# Editing an antibody Fv against a Pseudomonas japonica DUF4926 domain-containing protein

Target sequence: MFKEYDVVVAVNSLSDQVFPGCTGVVLLCLDSDHYEVEFVDGDGESLEVLTVSEAALELKEDSGQS

Starting Fv: VH: EVQLLESGPGLVKPSQTLSLTCTVSGGSVSSEFIRWSWIRQHPGKGLEWIGYIRRSGSTYYNPSLKSRVAMSVDTSKNQFSLTLSSVTAADTAVYYCARSVALAAPFEIWGQGTLVTVSS VL: DIQMTQSPSSLSASVGDRVTIACRASQSVSHYLNWYQQKPGKAPKLLIYAASRLESGVPSRFSGSGSGTDFTLTISSVRPEDFATYFCQQSSSRTRTFGQGTKVDIK

The predicted pose of the binder on its target:
């Protein structure tokens, strides 16, 4: 289970801009195992905000929040 | 816990450059996705976002101030800084530094603010 | 830039009153709308993010609603500590913008 502000990585293609390996930040933890994630490009600029399932993500950095 | 503290001169003369520094404690300015912002509030008025800087040095400034604003980050001191050139009395405000963890995220952490007065 | 307009600019309320504050964006901001409380001499404090999500430690008498261009902050039963100025702010675009503020005073 991810927390708000966790750094995550896409494990699937999620859109025409978000491919496996794309890094994102969890903005919201939604119902039914879903998350709103802000994905960024290699320069850290915002690409897209998507609602995605837990299964589409891997943890890269724990936010350190409770 | 992450805390932010603004520092710099409280009085600046017209036409000079205002310089402020925000010191980050309990966290790092080197966090990849965090936008480190400056926000100001004129006396008795609303809030104006000035711009942000990321750990890479990449910046984005409010178009209304872009020609006079520069920001920098110093990872060795865990600080980020603002300069505003050619100040006038209209630049008198309380200046805050603030953090957001992503572009779409709110400003969840603010410094206490520092008053800067532009006066002869 | 996305202009944020709050109404009213000020209001007076008695303890226990229901208070509502409106915020309108000049174009859609989806749900990327945040509310802050500011007391004199203090920095703004985050109350609500993503239009309706309560920040940790914020009392449940505060609520937010809306999406797109029209948003509302509600205090269901105002308490003495709620007399403050409230700001909306959009984080939909890179140029973050705030409403002009709504001052809530004791009647």
């Amino acid at each position: 289970m991810f927390k708000e502000y966790d750094v995550v990585v896409a494990v699937n293609s999620l859109s025409d801009q978000v491919f496996p390996g794309c890094t994102g930040v969890v903005l919201l933890c939604l119902d039914s195992d879903h998350y709103e994630v802000e994905f960024v490009d290699g320069d850290g600029e915002s690409l897209e905000v998507l609602t995605v399932s837990e299964a589409a993500l891997e943890l890269k950095e724990d936010s350190g929040q409770s | 816990e992450v805390q932010l503290l603004e520092s710099g001169p409280g009085l600046v003369k017209p036409s000079q450059t205002l310089s402020l520094t925000c010191t980050v404690s309990g966290g790092s300015v080197s966090s990849e996705f965090i936008r480190w912002s400056w926000i100001r509030q004129h006396p008795g008025k609303g809030l104006e976002w000035i711009g942000y800087i990321r750990r890479s040095g990449s910046t984005y400034y409010n178009p209304s101030l872009k020609s006079r604003v520069a920001m920098s980050v110093d990872t060795s001191k865990n600080q980020f800084s603002l300069t505003l050139s050619s100040v006038t009395a209209a630049d008198t405000a309380v200046y805050y530094c603030a953090r957001s963890v992503a572009l779409a995220a709110p400003f969840e952490i603010w410094g206490q603010g520092t008053l800067v007065t532009v006066s002869s | 830039d996305i202009q944020m307009t709050q109404s009213p600019s000020s209001l007076s309320a008695s303890v226990g009153d229901r208070v509502t504050i409106a915020c309108r964006a000049s174009q859609s901001v989806s749900h990327y709308l945040n509310w802050y409380q500011q007391k004199p001499g203090k920095a703004p404090k985050l109350l609500i993010y993503a239009a309706s999500r309560l920040e940790s430690g914020v009392p449940s008498r505060f609520s937010g609603s809306g999406s797109g261009t029209d948003f509302t902050l509600t205090i269901s039963s105002v308490r003495p500590e709620d007399f403050a100025t409230y700001f909306c702010q959009q984080s939909s675009s890179r140029t973050r913008t705030f409403g002009q503020g709504t001052k809530v005073d004791i009647k």

The site combines a hydrophobic strand surface (Val7, Val25, Leu27, Leu28, Val40, Val49) with acidic residues in strands (Glu36, Glu38, Glu61) and loops (Glu4, Asp43, Glu45). Binder residues are marked HC or LC for heavy or light chain, and unmarked residues are the target's. Numbering is sequential along each chain, not by an antibody scheme.

All structures and binding outcomes here are predictions, untested by experiment. Each mutant is built on and compared with the incumbent, the best design so far.

## 1. LC Tyr32Trp

LC Tyr32Trp is predicted to bind better and becomes the incumbent. The CDR-L1 tyrosine lies against Glu36 and hydrogen bonds to it. Tryptophan gives up that bond but spreads across Leu27, Leu28 and Val49 as well as Glu36. Covering this hydrophobic patch with a larger ring probably outweighs the lost polar contact.

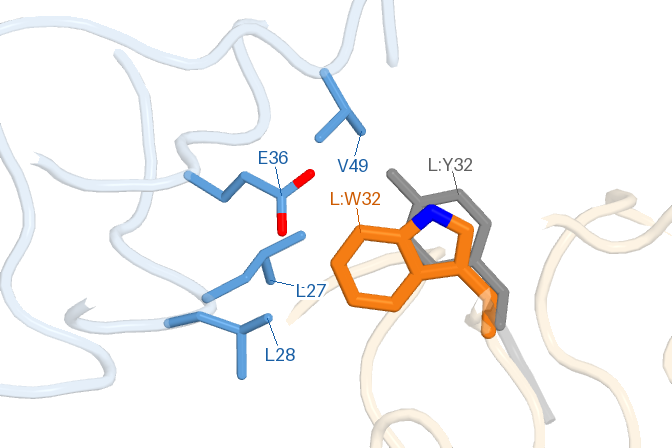
LC Tyr32Trp, with the old side chain in gray, the new in orange, and target Leu27, Leu28, Glu36 and Val49 in blue. Each close-up shows one of several predicted models, with close polar atoms joined by dashes; the text goes by what most predictions agree on, which may be fewer bonds.

## 2. HC Phe107Leu

HC Phe107Leu scores about level with the incumbent and is not kept. Neither side chain at this CDR-H3 position makes steady contact with the target, which fits the lack of effect.

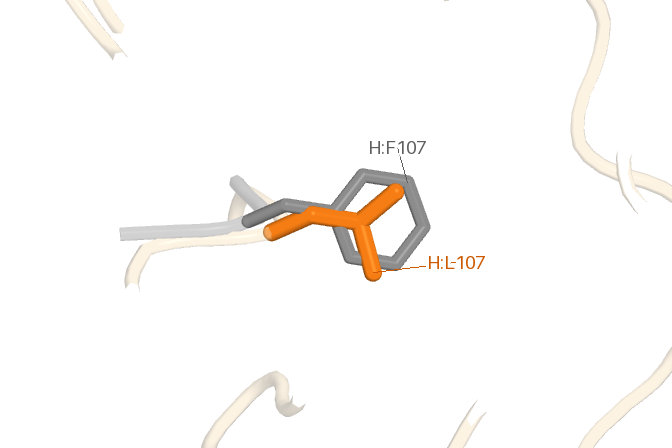
HC Phe107Leu, with no target residue close enough to draw.

## 3. HC Arg54Tyr

HC Arg54Tyr is expected to reduce affinity, so arginine stays. From CDR-H2, it forms a salt bridge with Glu45, hydrogen bonds to the Asp43 backbone and touches Gly44. Tyrosine merely rests against Asp43 and Gly44, suggesting that this acidic loop prefers a positively charged hydrogen bond donor. HC Glu32 also ends up near the like-charged Glu61.

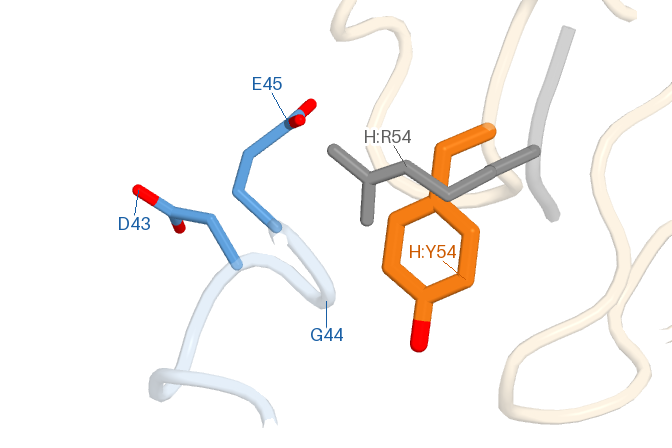
HC Arg54Tyr beside target Asp43, Gly44 and Glu45.

## 4. LC Tyr49His

The framework edit LC Tyr49His scores below the incumbent and is dropped. Tyrosine hydrogen bonds to Glu4 while fitting against both Glu4 and Leu28. Histidine keeps only the hydrogen bond, so the lost packing is the likely cost.

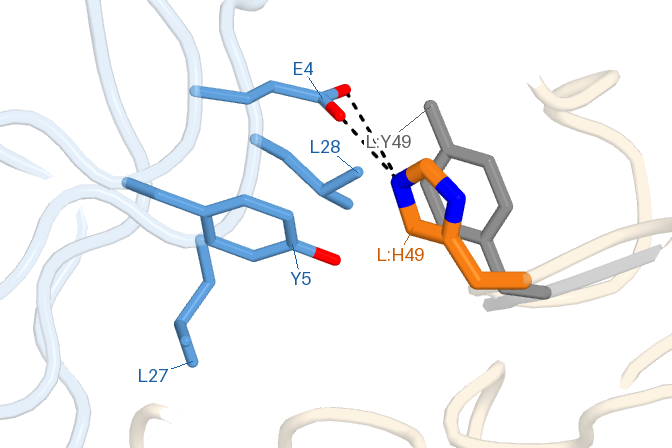
LC Tyr49His with target Glu4, Tyr5, Leu27 and Leu28.

## 5. LC Arg53Tyr

LC Arg53Tyr is predicted to be tolerated, with no gain to carry forward. In CDR-L2, arginine makes a salt bridge with Glu4, bonds to the Cys29 backbone and leans on Leu28. Tyrosine retains just the Leu28 contact, so the polar interactions appear dispensable.

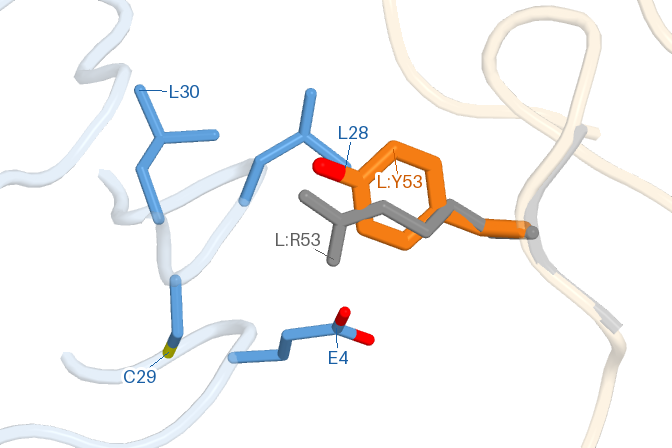
LC Arg53Tyr near target Glu4, Leu28, Cys29 and Leu30.

## 6. LC Ala50Met

LC Ala50Met scores far below the incumbent and is rejected. The CDR-L2 alanine sits directly against Leu28, and with methionine the complex can no longer be modelled with confidence. A long side chain may simply not fit, though there is no reliable structure to confirm a clash.

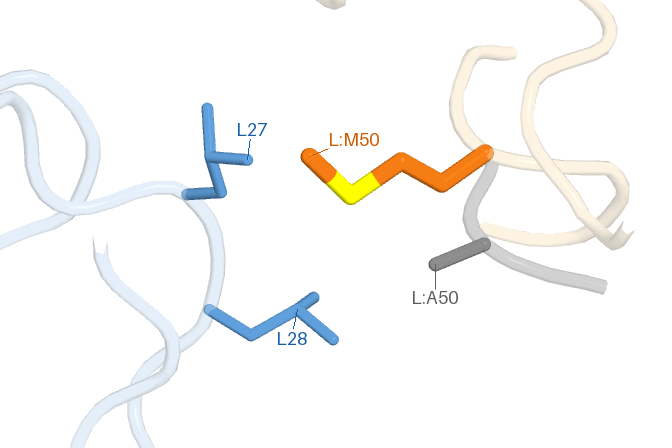
LC Ala50Met next to target Leu27 and Leu28.

## 7. LC Arg96Leu

LC Arg96Leu is predicted to be advantageous and joins the incumbent. Neither residue at this CDR-L3 position steadily touches the target, so the contacts do not explain the gain. An indirect effect on loop shape or chain pairing is possible.

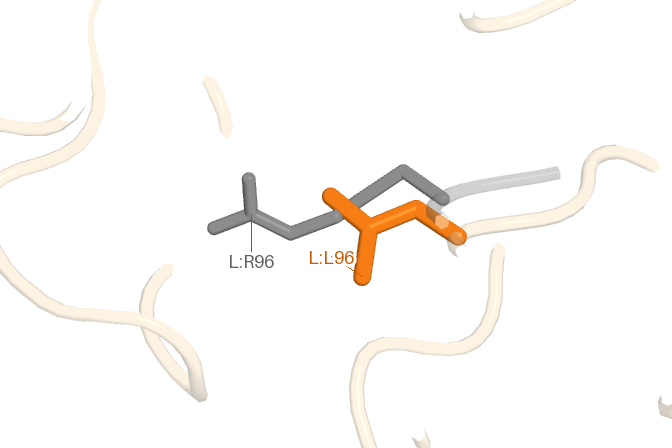
LC Arg96Leu, with no target residue within drawing range.

## 8. LC Arg53Phe

With LC Arg53Phe, predicted binding is essentially unchanged, and the incumbent stands. Phenylalanine stays against Leu28 but loses the Glu4 salt bridge and the bond to the Cys29 backbone. As with tyrosine, covering Leu28 seems to be enough.

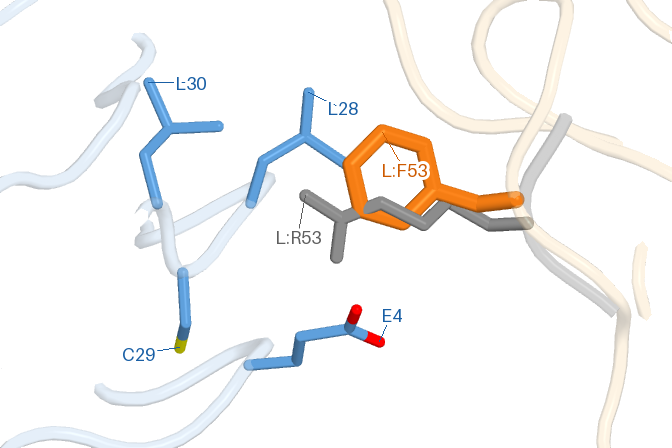
LC Arg53Phe with target Glu4, Leu28, Cys29 and Leu30.

## 9. LC Tyr49Arg

The LC Tyr49Arg mutant is predicted to bind worse and is set aside. Arginine forms a salt bridge with Glu4 and a hydrogen bond to the Leu27 backbone, but lacks tyrosine's close fit against Glu4. HC Glu32 also comes near Glu61. The new polar contacts apparently cannot replace the ring's packing.

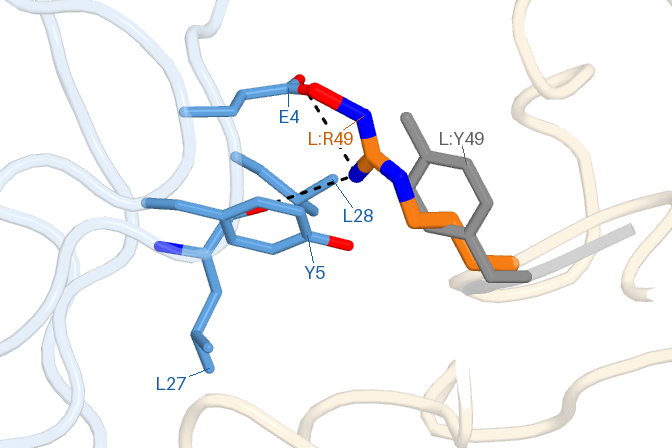
LC Tyr49Arg among target Glu4, Tyr5, Leu27 and Leu28.

## 10. LC Tyr49Val

LC Tyr49Val is predicted to be damaging, so tyrosine remains. Valine seems too short to reach Glu4 and holds no steady target contact. Nearby, LC Arg53 shifts its packing from Leu28 to Glu4, which evidently does not make up the loss.

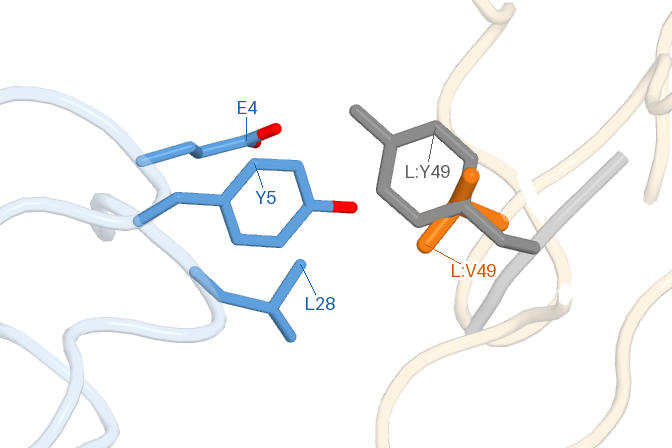
LC Tyr49Val near target Glu4, Tyr5 and Leu28.

## 11. HC Tyr52Phe

HC Tyr52Phe scores on a par with the incumbent and is not adopted. Removing this CDR-H2 hydroxyl removes its hydrogen bond to Glu45, and HC Ser58 loses its own bond to that glutamate. These bonds may add little because binder arginines already engage Glu45.

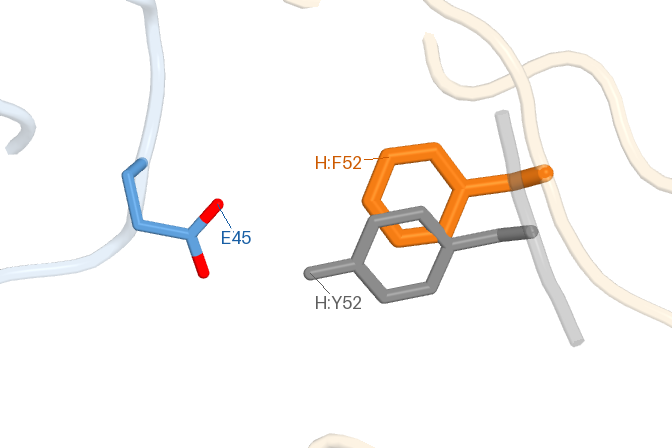
HC Tyr52Phe beside target Glu45.

## 12. HC Ala102Leu

HC Ala102Leu is expected to enhance affinity and is carried forward. The CDR-H3 alanine only grazes Leu27 and Glu38, whereas leucine settles against Val25, Glu38 and Val40, probably filling underused hydrophobic space.

The surroundings adjust too, and may contribute. HC Glu108 now lies against Tyr5 and hydrogen bonds to it, HC Arg35 gains a bond to Ser46, and HC Phe33 lets go of Val40.

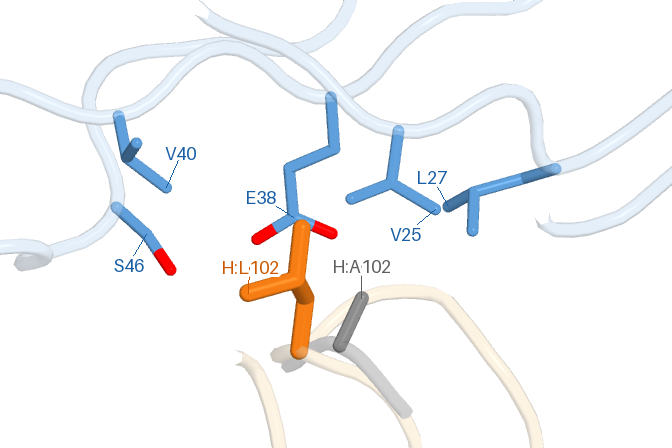
HC Ala102Leu with target Val25, Leu27, Glu38, Val40 and Ser46.

## 13. HC Phe107Leu

On the updated incumbent, HC Phe107Leu again scores about the same and is left out. Even with the new leucine in the same loop, neither side chain at HC 107 engages the target steadily.

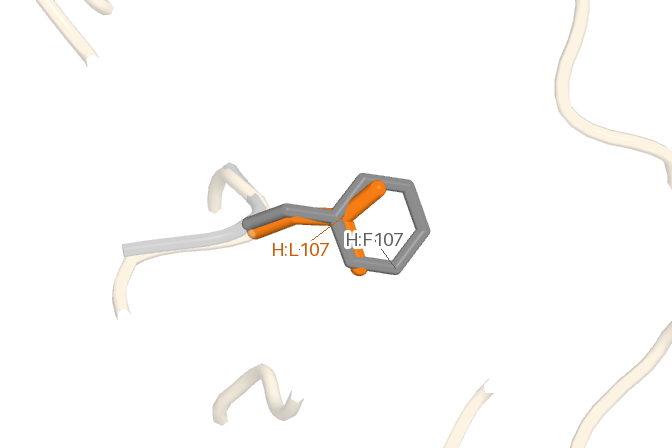
HC Phe107Leu, with no target residue near enough to show.

## 14. HC Arg35His

HC Arg35His scores above the incumbent and replaces it. The CDR-H1 arginine has a salt bridge with Glu45 and hydrogen bonds to Ser46 and the Gly44 backbone, while histidine makes no lasting target contact. The contacts therefore do not account for the gain. Perhaps confining and desolvating arginine here costs more than its bonds repay.

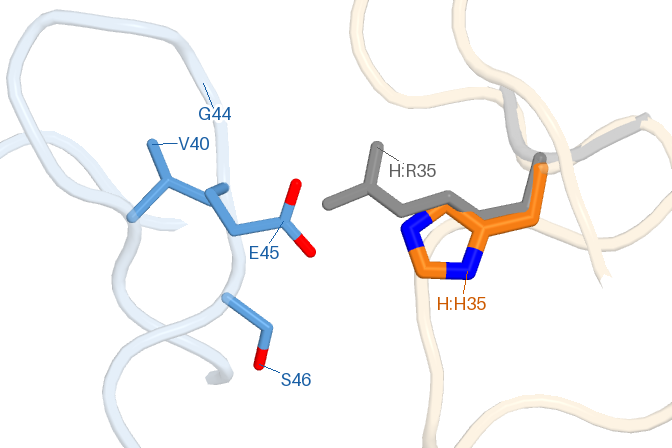
HC Arg35His near target Val40, Gly44, Glu45 and Ser46.

## 15. HC Leu102Lys

HC Leu102Lys is predicted to bind far worse and is discarded. Lysine touches Val25, Glu38 and Val40 just as leucine does, and adds a hydrogen bond to the Gly44 backbone. The likely problem is burying a charge beside the valines, which can be costly even on an acidic target.

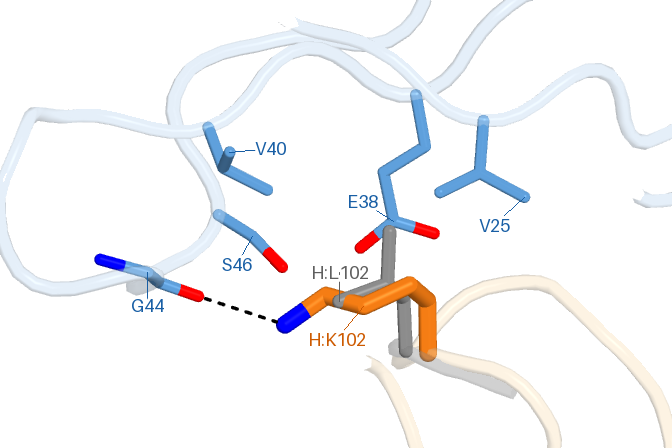
HC Leu102Lys with target Val25, Glu38, Val40, Gly44 and Ser46.

## 16. HC Leu102Pro

HC Leu102Pro is expected to reduce affinity sharply, so leucine stays. Proline keeps Val25 and Glu38 but trades Val40 for Leu27, and both HC Val101 and HC Glu108 lose hold of Tyr5. Its constrained backbone may distort CDR-H3, spreading the damage beyond the edited position.

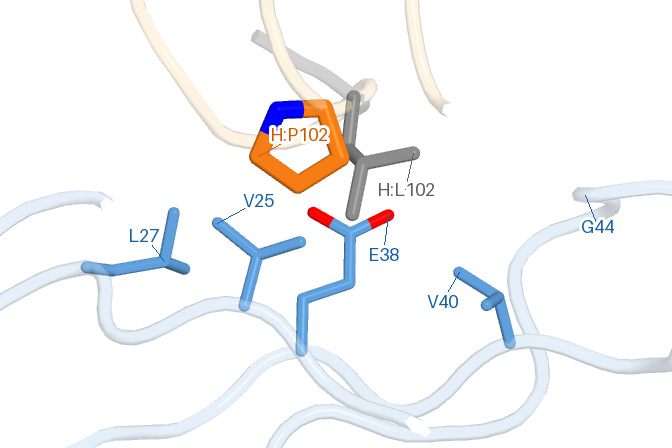
HC Leu102Pro with target Val25, Leu27, Glu38, Val40 and Gly44.

## 17. LC Arg53His

LC Arg53His is predicted to be tolerated without benefit, leaving the incumbent in place. Histidine loses the bond to the Cys29 backbone but still meets Leu28, the contact shared by every residue tried here.

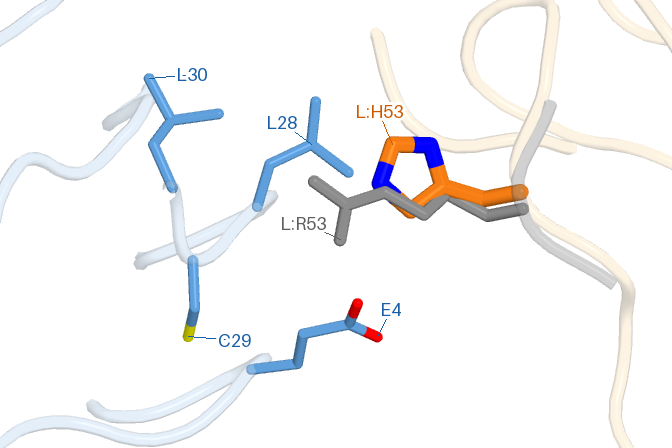
LC Arg53His beside target Glu4, Leu28, Cys29 and Leu30.

## The final design and what the target wants

The best design is mutant 14, carrying LC Tyr32Trp + LC Arg96Leu + HC Ala102Leu + HC Arg35His. It scores far above the start, and its interface is confidently predicted.

Final Fv: VH: EVQLLESGPGLVKPSQTLSLTCTVSGGSVSSEFIHWSWIRQHPGKGLEWIGYIRRSGSTYYNPSLKSRVAMSVDTSKNQFSLTLSSVTAADTAVYYCARSVLLAAPFEIWGQGTLVTVSS VL: DIQMTQSPSSLSASVGDRVTIACRASQSVSHWLNWYQQKPGKAPKLLIYAASRLESGVPSRFSGSGSGTDFTLTISSVRPEDFATYFCQQSSSRTLTFGQGTKVDIK

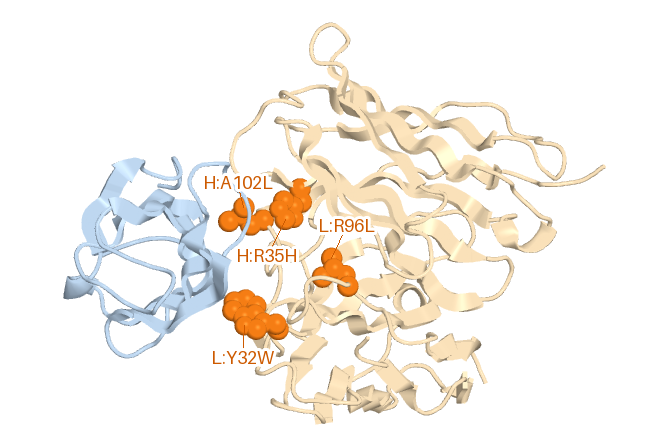
The final complex, with the target in pale blue, the binder in pale orange and side chains changed from the start as orange spheres.

The predictions favor hydrophobic coverage of the target's strands: tryptophan at LC 32 over Leu27, Leu28 and Val49, and leucine at HC 102 against Val25 and Val40. They also favor tyrosine at LC 49 for its combined packing and bonding with Glu4, a small residue at LC 50, and arginine at HC 54 facing the acidic loop. Leucine at LC 96 and histidine at HC 35 are preferred to arginine, for reasons the contacts leave open. LC 53, HC 52 and HC 107 accept the replacements tried.

The modelled interface also rests on untested positions: HC Phe33 against Val7, Thr23 and Val25, the HC Leu103 and HC Ala104 backbones bonded to Glu38, LC His31 at Glu36, and LC Arg94 paired with Glu45.

The predictions argue against bulk at LC 50, lysine or proline at HC 102, and trading good packing for positive charge simply because the target is acidic.